# Nanobody variants against an L,D-TPase domain protein

The target is an L,D-TPase catalytic domain-containing protein from Betaproteobacteria, possibly a single domain of it. The modelled site consists mostly of loops, with parts of helices and strands, and mixes hydrophobic and charged residues.

Target sequence: MQPAPLGVTRQLLVVVAPSWGSPAGQLQRYERAGKEASWHACSAMVAVSLGRAGLAWGRGLHPLVGSGGPEKREGDGCAPAGIFAITSLFGYAPADSTFARSAKLPYQSATLDLKAIDDPASVHYNRIVDVSAVASPDWVSCEDMLRDDGRYAVGAVVGHNAEPPAAGAGSCIFLHVWERAGVPTAGCTAMALADMTAIAGWLDASAMPLLVQLPKAEYESLCAVWDLPACAA

Starting nanobody (VHH, 119 residues): QGQLVESGGGLVQPGGSLRLSCADAGSLFSTSTMAWYRQAPGKERELVARISSKGSTKYADFVKGRFTISRDNAKSTLYLQMNSLKPEDTAMYYCARLEIVEFIIIKYWGQGTRVTVSA

Predicted starting complex, target first:
């Protein structure tokens, strides 16, 4: 009588890395009609960059796993392994653009006032905030969502360590655009602009989209138990 | 027209101060993010500071506490107060207006003003 950690989701992003230490992986999108239906692939596999130190177990929707593997901490250079909600979009496209109006997740247009708070002492830790709407800013560090490069041109928030956030367990984890192919991240999952744009347009709140991100060995061992797509026989 | 014109550069001794100005003759100043960049000989342009239309700021790590970016929307003028100047700050300083089109940040540049810090 195991929990069903994917629940009723109809959209799944699957990222598989060769090992815990791999800074690269492959992403594929899956859909199903409902909880009782089979998953089917709805995209080709695409390359992604992961953390410079690979993967570590995140704080997500997945059950506690008693097997080995590192646990994610702030600044460890790892992307989170596990099952996570994808809750919102962000990007450089203006709020009144065709892209923003057609988005099927909540969308925040990046301005210089839009910050991701990575200070674990802040009551806003692990949140994206518009600083013009915050009466008493209490953080001493944050990320700008409007960067000087294209890395946040389009992206999505990964629900690692989200509710409630545990200080020091890692923060501000996104799917976003890579600097270029082959360059690892500090903890996000990054890909080519065209691939991230296609994912952003596909993500639909009514389908309750999730990310499953795992090393290959763990994907294979958990595949049947977590009801993941494309399990080996 | 729509030109950005920098001024206030010059020769200064280490530890000295300068105030750079950038006048924007166009109509987009008050709604735009504005920035200062610099380029030393043989190097790439690098961000010095940015300021949003609402006054939120971002500084490059090397600035920390020495420079202050500000704007006066009524005068369509951007400023950079540069204190505690070092020889490493020697560069051409450029004003930029940032415009976002779809997924792309487009930078509109001024002609630059030279800052030289030497003993």
């Amino acid at each position: 009588m195991q929990p069903a950690p994917l629940g009723v989701t109809r959209q799944l992003l699957v990222v598989v890395a060769p090992s815990w230490g791999s800074p690269a992986g492959q992403l594929q999108r899956y859909e199903r009609a409902g909880k009782e239906a089979s998953w089917h692939a709805c995209s080709a596999m695409v390359a992604v960059s992961l953390g410079r130190a690979g993967l570590a177990w995140g704080r997500g929707l997945h059950p506690l796993v008693g097997s080995g593997g590192p646990e994610k901490r702030e600044g460890d250079g790892c992307a989170p392994a596990g099952i996570f909600a994808i809750t919102s979009l962000f990007g450089y496209a203006p709020a009144d653009s065709t892209f923003a109006r057609s988005a099927k997740l909540p969308y925040q247009s990046a301005t210089l006032d839009l910050k991701a708070i990575d200070d674990p002492a802040s009551v806003h830790y692990n949140r994206i905030v518009d600083v013009s709407a915050v009466a008493s800013p209490d953080w001493v560090s944050c990320e700008d969502m409007l960067r000087d490069d294209g890395r946040y041109a389009v992206g999505a928030v990964v629900g690692h360590n989200a509710e409630p956030p545990a200080a020091g367990a890692g923060s501000c984890i996104f799917l976003h655009v890579w600097e270029r192919a082959g360059v690892p991240t500090a903890g996000c999952t990054a890909m080519a602009l065209a691939d991230m744009t296609a994912i952003a347009g596909w993500l639909d709140a009514s389908a309750m989209p999730l990310l499953v991100q795992l090393p290959k060995a763990e994907y294979e061992s958990l595949c049947a138990v977590w009801d993941l797509p494309a399990c080996a026989a | 027209q729509g030109q950005l014109v920098e001024s206030g550069g010059g020769l200064v001794q280490p530890g000295g101060s300068l105030r750079l100005s950038c006048a924007d003759a166009g109509s987009l100043f008050s709604t735009s993010t504005m920035a200062w960049y610099r380029q030393a000989p043989g190097k790439e342009r690098e961000l010095v500071a940015r300021i949003s239309s609402k006054g939120s700021t971002k500084y490059a790590d090397f600035v920390k506490g020495r420079f202050t970016i500000s704007r006066d929307n009524a005068k369509s003028t951007l400023y950079l107060q540069m204190n505690s100047l070092k020889p490493e700050d020697t560069a051409m300083y450029y004003c930029a207006r940032l415009e976002i089109v779809e997924f792309i940040i487009i930078k509109y540049w001024g002609q630059g003003t030279r800052v030289t810090v030497s003993a």

All structures are predicted, and each outcome comes from comparing computed interfaces rather than from measurement. Numbering is sequential along each chain, not by an antibody scheme. Every mutation is in the binder and is made on the parent, meaning the best design so far.

1. The S52Y candidate is predicted to bind more weakly than its parent, the starting design. The mutation replaces a small CDR2 serine with a bulky aromatic residue. Neither design can be placed reliably on the target, so contacts cannot explain the loss. S52 stays.

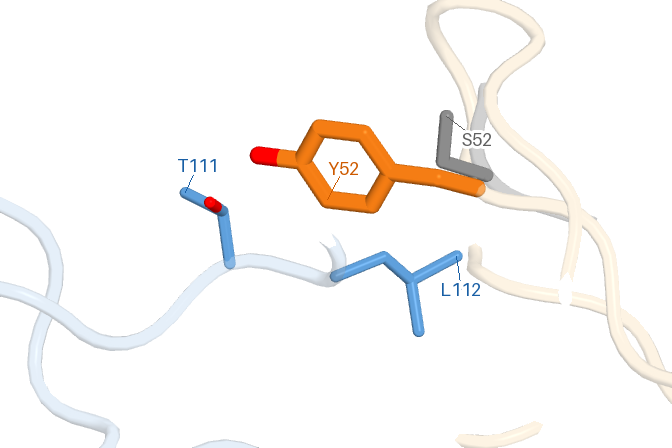
S52Y near target T111 and L112, with the old binder laid onto the new pose, the old side chain in gray, the new one in orange and target residues in blue. These views use one predicted model apiece and draw its polar contacts as dashes; the text goes by what most predictions agree on, which may be fewer bonds.

2. E102S gives a binder that is likely looser than the parent, according to the prediction. It removes a negative charge from CDR3, but the binding geometry is uncertain before and after, leaving the cause open. E102 stays.

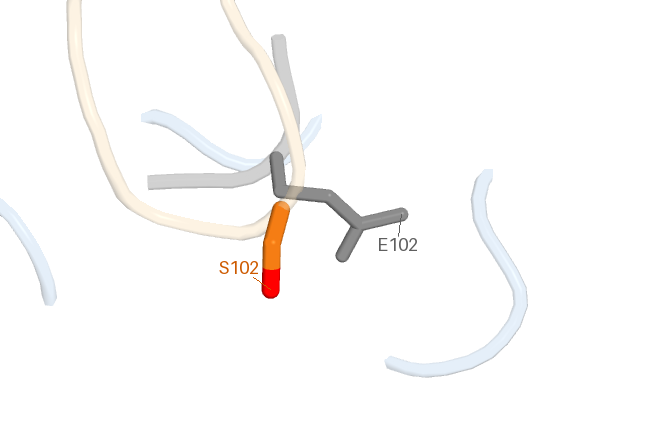
E102S, with no target residue close enough to draw.

3. In the T33I candidate, modelled binding is far stronger than in the parent. The binder now takes a defined position, with I33 in CDR1 grazing target L112 and L146. Replacing a hydroxyl with hydrocarbon plausibly suits these leucines, though such light contact hardly explains the size of the gain. T33I is carried forward.

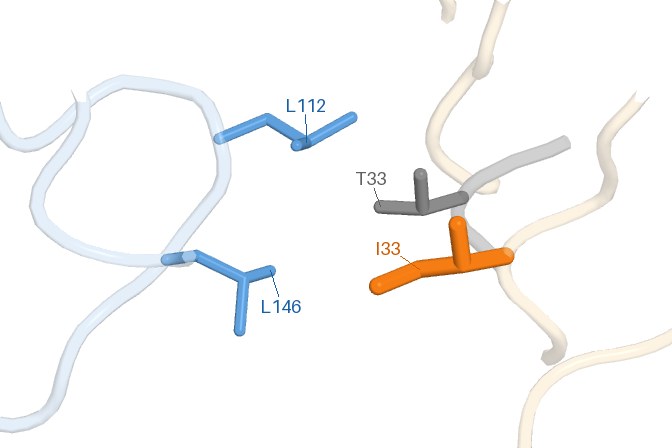
T33I beside target L112 and L146.

4. S56Y brings a large loss in predicted affinity. In the parent, S56 in CDR2 hydrogen-bonds to target D113, whereas the tyrosine candidate has no dependable placement. The ring may be too large to let a hydroxyl sit against this loop. S56 stays.

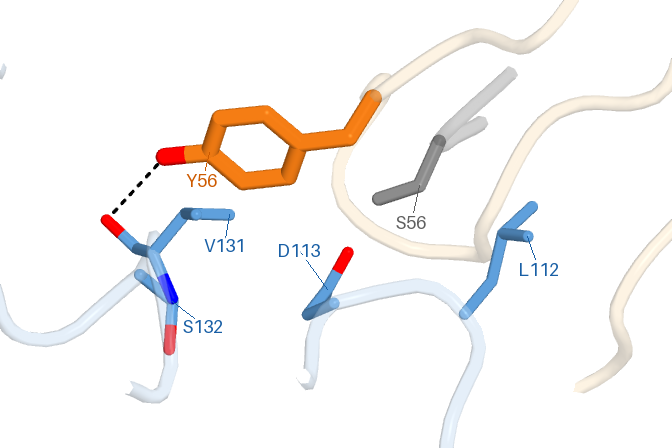
S56Y with target L112, D113, V131 and S132.

5. Against the parent, R50E is expected to bind much more weakly. R50 in CDR2 rests against target L112 and L146 and hydrogen-bonds to the target backbone at L146 and R147. Glutamate keeps only the L112 contact and puts a negative charge near target D148. That aspartate also loses its hydrogen bond and packing with binder Y37 and its salt bridge with binder K107, suggesting that repulsion disturbs the surrounding interface. R50 stays.

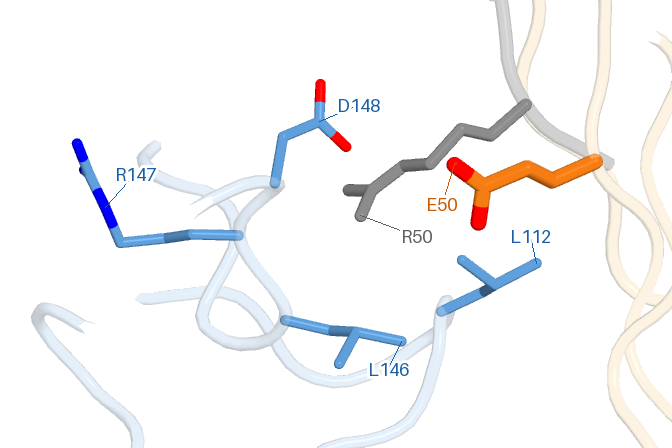
R50E with target L112, L146, R147 and D148.

6. The R50V candidate is predicted to bind about as strongly as the parent. Valine touches target L112 but gives up the packing on L146 and the backbone hydrogen bonds. Those bonds therefore seem dispensable here, perhaps because a compact hydrophobic group beside the leucine compensates. The parent is unchanged.

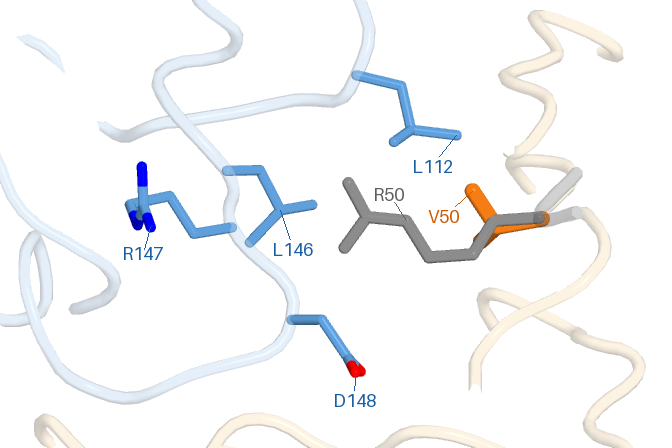
R50V with target L112, L146, R147 and D148.

7. R50Q gives a looser modelled complex than the parent. Like valine, glutamine retains only the contact with target L112, so contacts alone do not separate them. One possibility is that its polar amide gives up water without gaining arginine's hydrogen bonds. R50 stays.

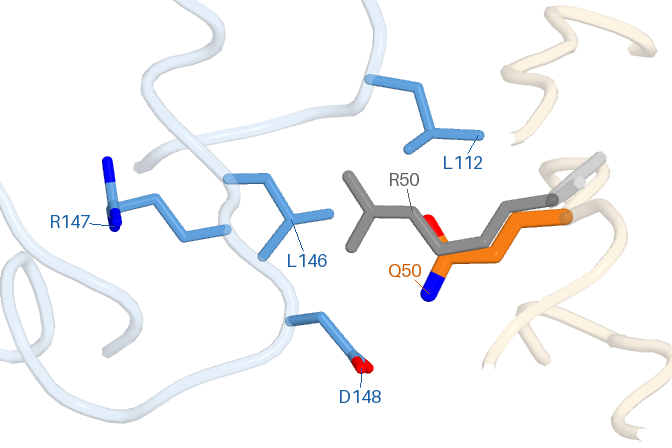
R50Q with target L112, L146, R147 and D148.

8. In the E102K candidate, computed binding is weaker than in the parent. Glutamate and lysine both only brush target Y92 and A93. The contacts do not reveal why reversing this CDR3 charge is unfavorable, and E102 is retained.

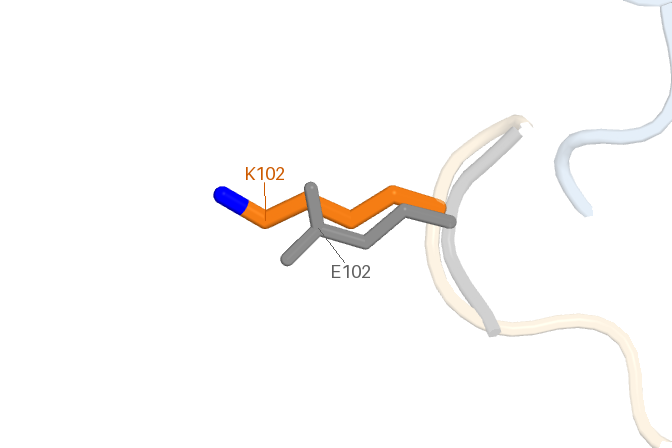
E102K, with no target residue near enough to be shown.

9. S52T causes a large drop in predicted affinity. S52 lies against target L112, and with threonine the binder can no longer be placed reliably. Together with the tyrosine result, this suggests a position with little room for even an extra methyl group. S52 stays.

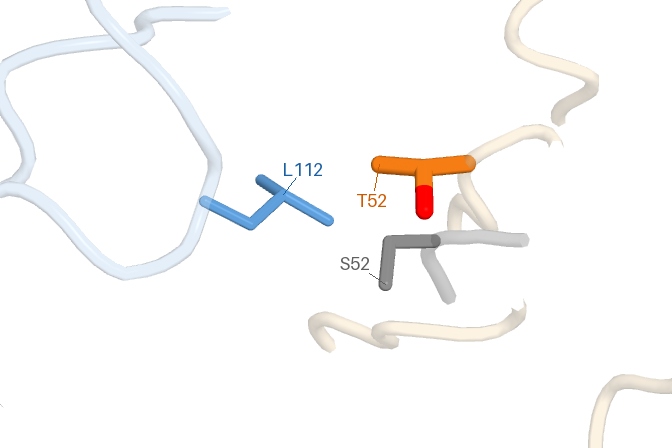
S52T beside target L112.

10. Compared with the parent, F103Y is expected to bind far more weakly. F103 in CDR3 nestles among target A93, F99, A153, V154 and T197, a largely hydrophobic pocket where helices, a strand and loops meet. Tyrosine occupies the same pocket, trading A93 for L193, while binder S56 gains contact with target L112. Since packing remains extensive, the likely cost is burying a hydroxyl without a partner. F103 stays.

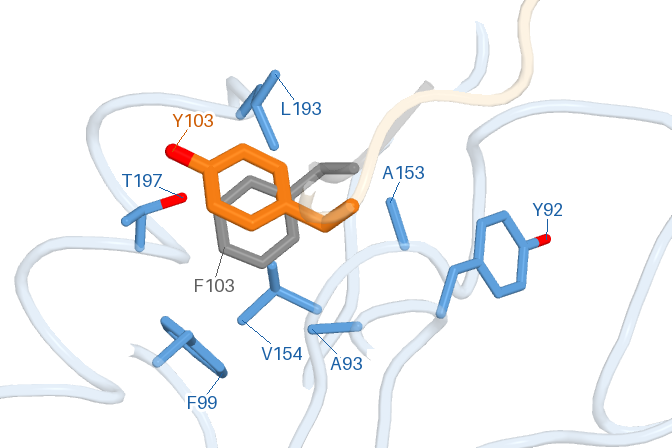
F103Y among target Y92, A93, F99, A153, V154, L193 and T197.

11. The I100P candidate is predicted to bind less strongly than the parent. I100 in CDR3 sits against target Y92, whereas proline only skims Y92 and P94. Binder F103 also loses contact with target A93. Proline may both remove useful hydrophobic surface and bend the loop that presents F103. I100 stays.

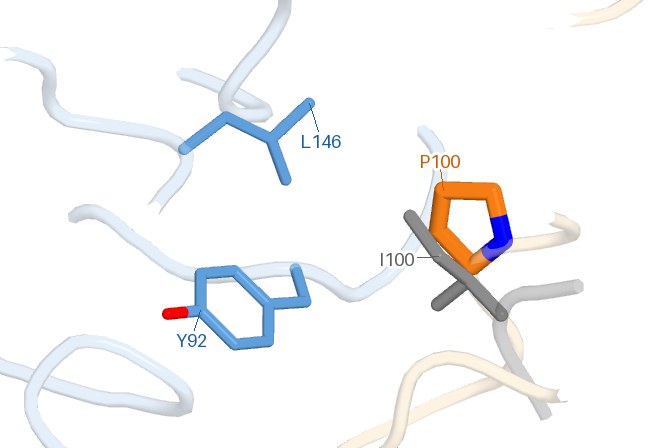
I100P with target Y92 and L146.

12. I33L gives a tighter modelled complex than the parent. Isoleucine's glancing contacts with target L112 and L146 give way to firmer packing against L112. Leucine branches farther from the backbone, which may bring its hydrophobic tip closer to the target loop. I33L is carried forward.

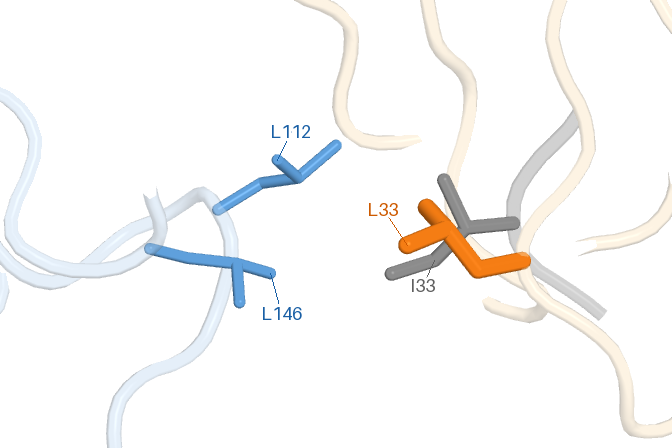
I33L beside target L112 and L146.

13. In the K58N candidate, predicted binding is stronger than in the parent. K58 in CDR2 touches target D144 and forms a salt bridge with it, but also lies near the positive target K115. Asparagine hydrogen-bonds to D144 and adds packing against target L112. A neutral amide probably keeps a useful polar link while avoiding repulsion. K58N is carried forward.

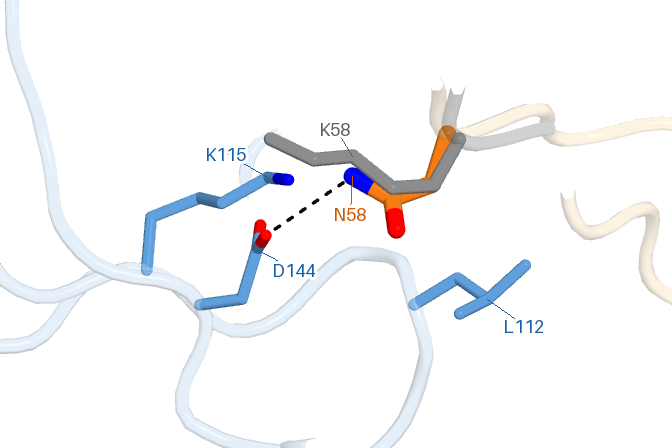
K58N with target L112, K115 and D144.

14. R50N brings a large loss in computed affinity. Both residues contact target L112, but asparagine lacks arginine's hydrogen bonds to the target backbone at L146 and R147. Valine was tolerated without those bonds in an earlier parent, so the problem may be a short polar group left unsatisfied beside a leucine. R50 stays.

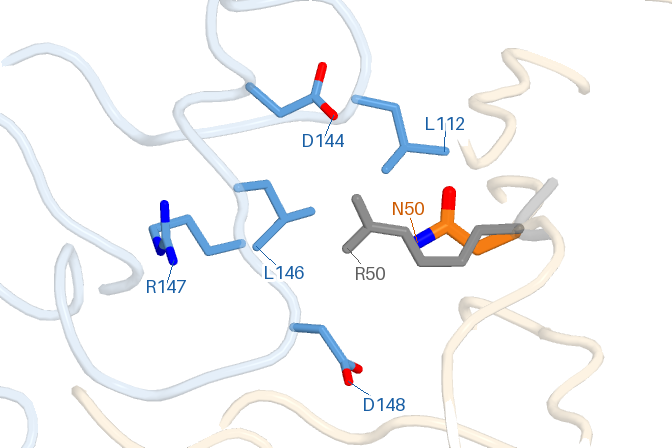
R50N with target L112, D144, L146, R147 and D148.

15. S56T and the parent are expected to bind about equally. Threonine preserves serine's hydrogen bond to target D113 and adds packing against target L112 and D113. A small hydroxyl-bearing residue appears sufficient, with no clear benefit from the extra contact. The parent keeps S56.

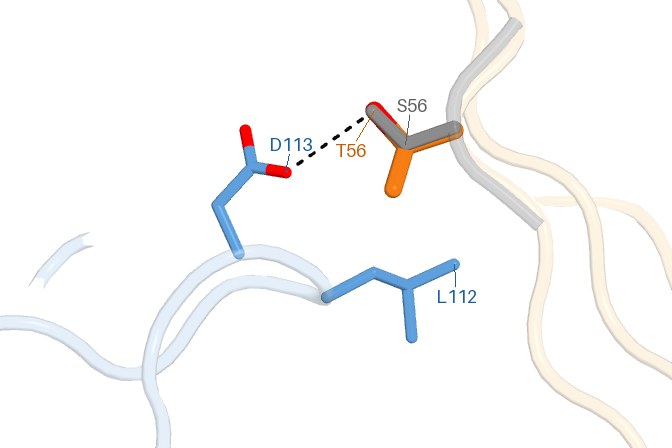
S56T beside target L112 and D113.

16. The L33E candidate is predicted to bind much more weakly than the parent. Glutamate still lies against target L112, and binder R50 gains a salt bridge with target D144. That bridge apparently cannot offset the cost of pressing a carboxylate against a hydrophobic side chain. L33 stays.

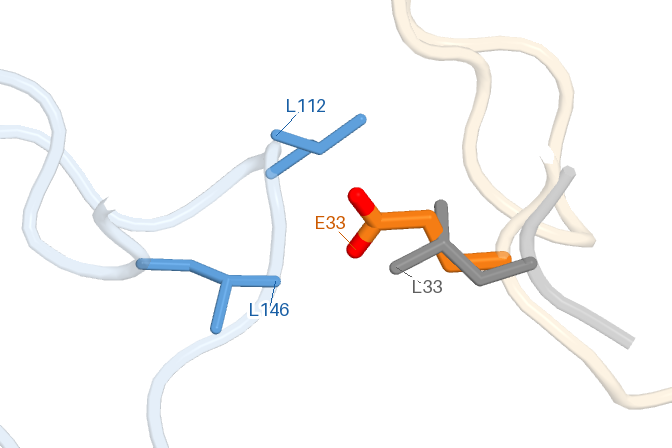
L33E beside target L112 and L146.

17. R50E, now on the parent carrying L33 and N58, gives a far looser modelled complex. Glutamate keeps contact with target L112 but loses the backbone hydrogen bonds to L146 and R147, and binder L47 no longer rests on target D148. As in the earlier parent, a negative charge seems ill suited to a region containing target D144 and D148. R50 stays.

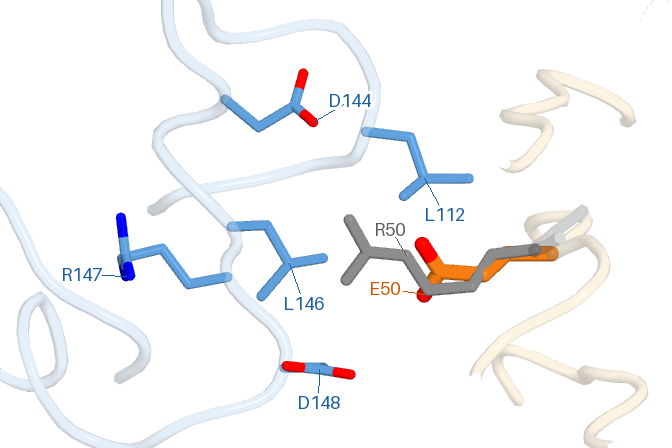
R50E with target L112, D144, L146, R147 and D148.

The best design overall is candidate 13, which differs from the start by T33L and K58N. It is predicted to bind far more strongly than the start, and its interface is modelled with confidence.

Final sequence: QGQLVESGGGLVQPGGSLRLSCADAGSLFSTSLMAWYRQAPGKERELVARISSKGSTNYADFVKGRFTISRDNAKSTLYLQMNSLKPEDTAMYYCARLEIVEFIIIKYWGQGTRVTVSA

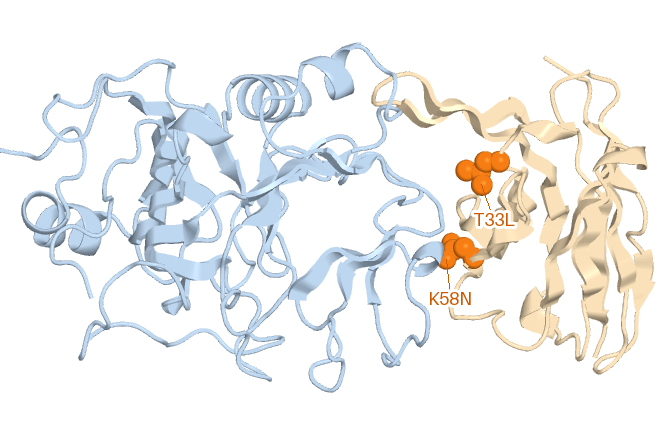
The final complex, with the target in pale blue, the binder in pale orange and the side chains that differ from the start, L33 and N58, as orange spheres.

Against this target, the predictions favor hydrophobic contact in two areas. In CDR3, binder F103 fills the pocket of target F99, A153, V154, L193 and T197, while binder I100 and I105 lie against target Y92. Around target L112, the binder does best with an aliphatic residue at 33, preferably leucine, and a small serine at 52.

Among polar contacts, the predictions favor serine or threonine at binder position 56 for target D113, and neutral asparagine at 58 for target D144. At binder position 50, arginine reaches the target backbone, although valine does about as well in the one parent where it is tried. Binder Y37, L47 and K107 surround target D148 in the model, but none is tested by mutation. Glutamate is preferred to serine or lysine at binder position 102, which its backbone hydrogen bond to target A93 does not explain.

The binder changes that the predictions advise against are glutamate at 33 or 50, polar amides at 50, added bulk at 52, tyrosine at 56, proline at 100 and a hydroxyl on the ring at 103.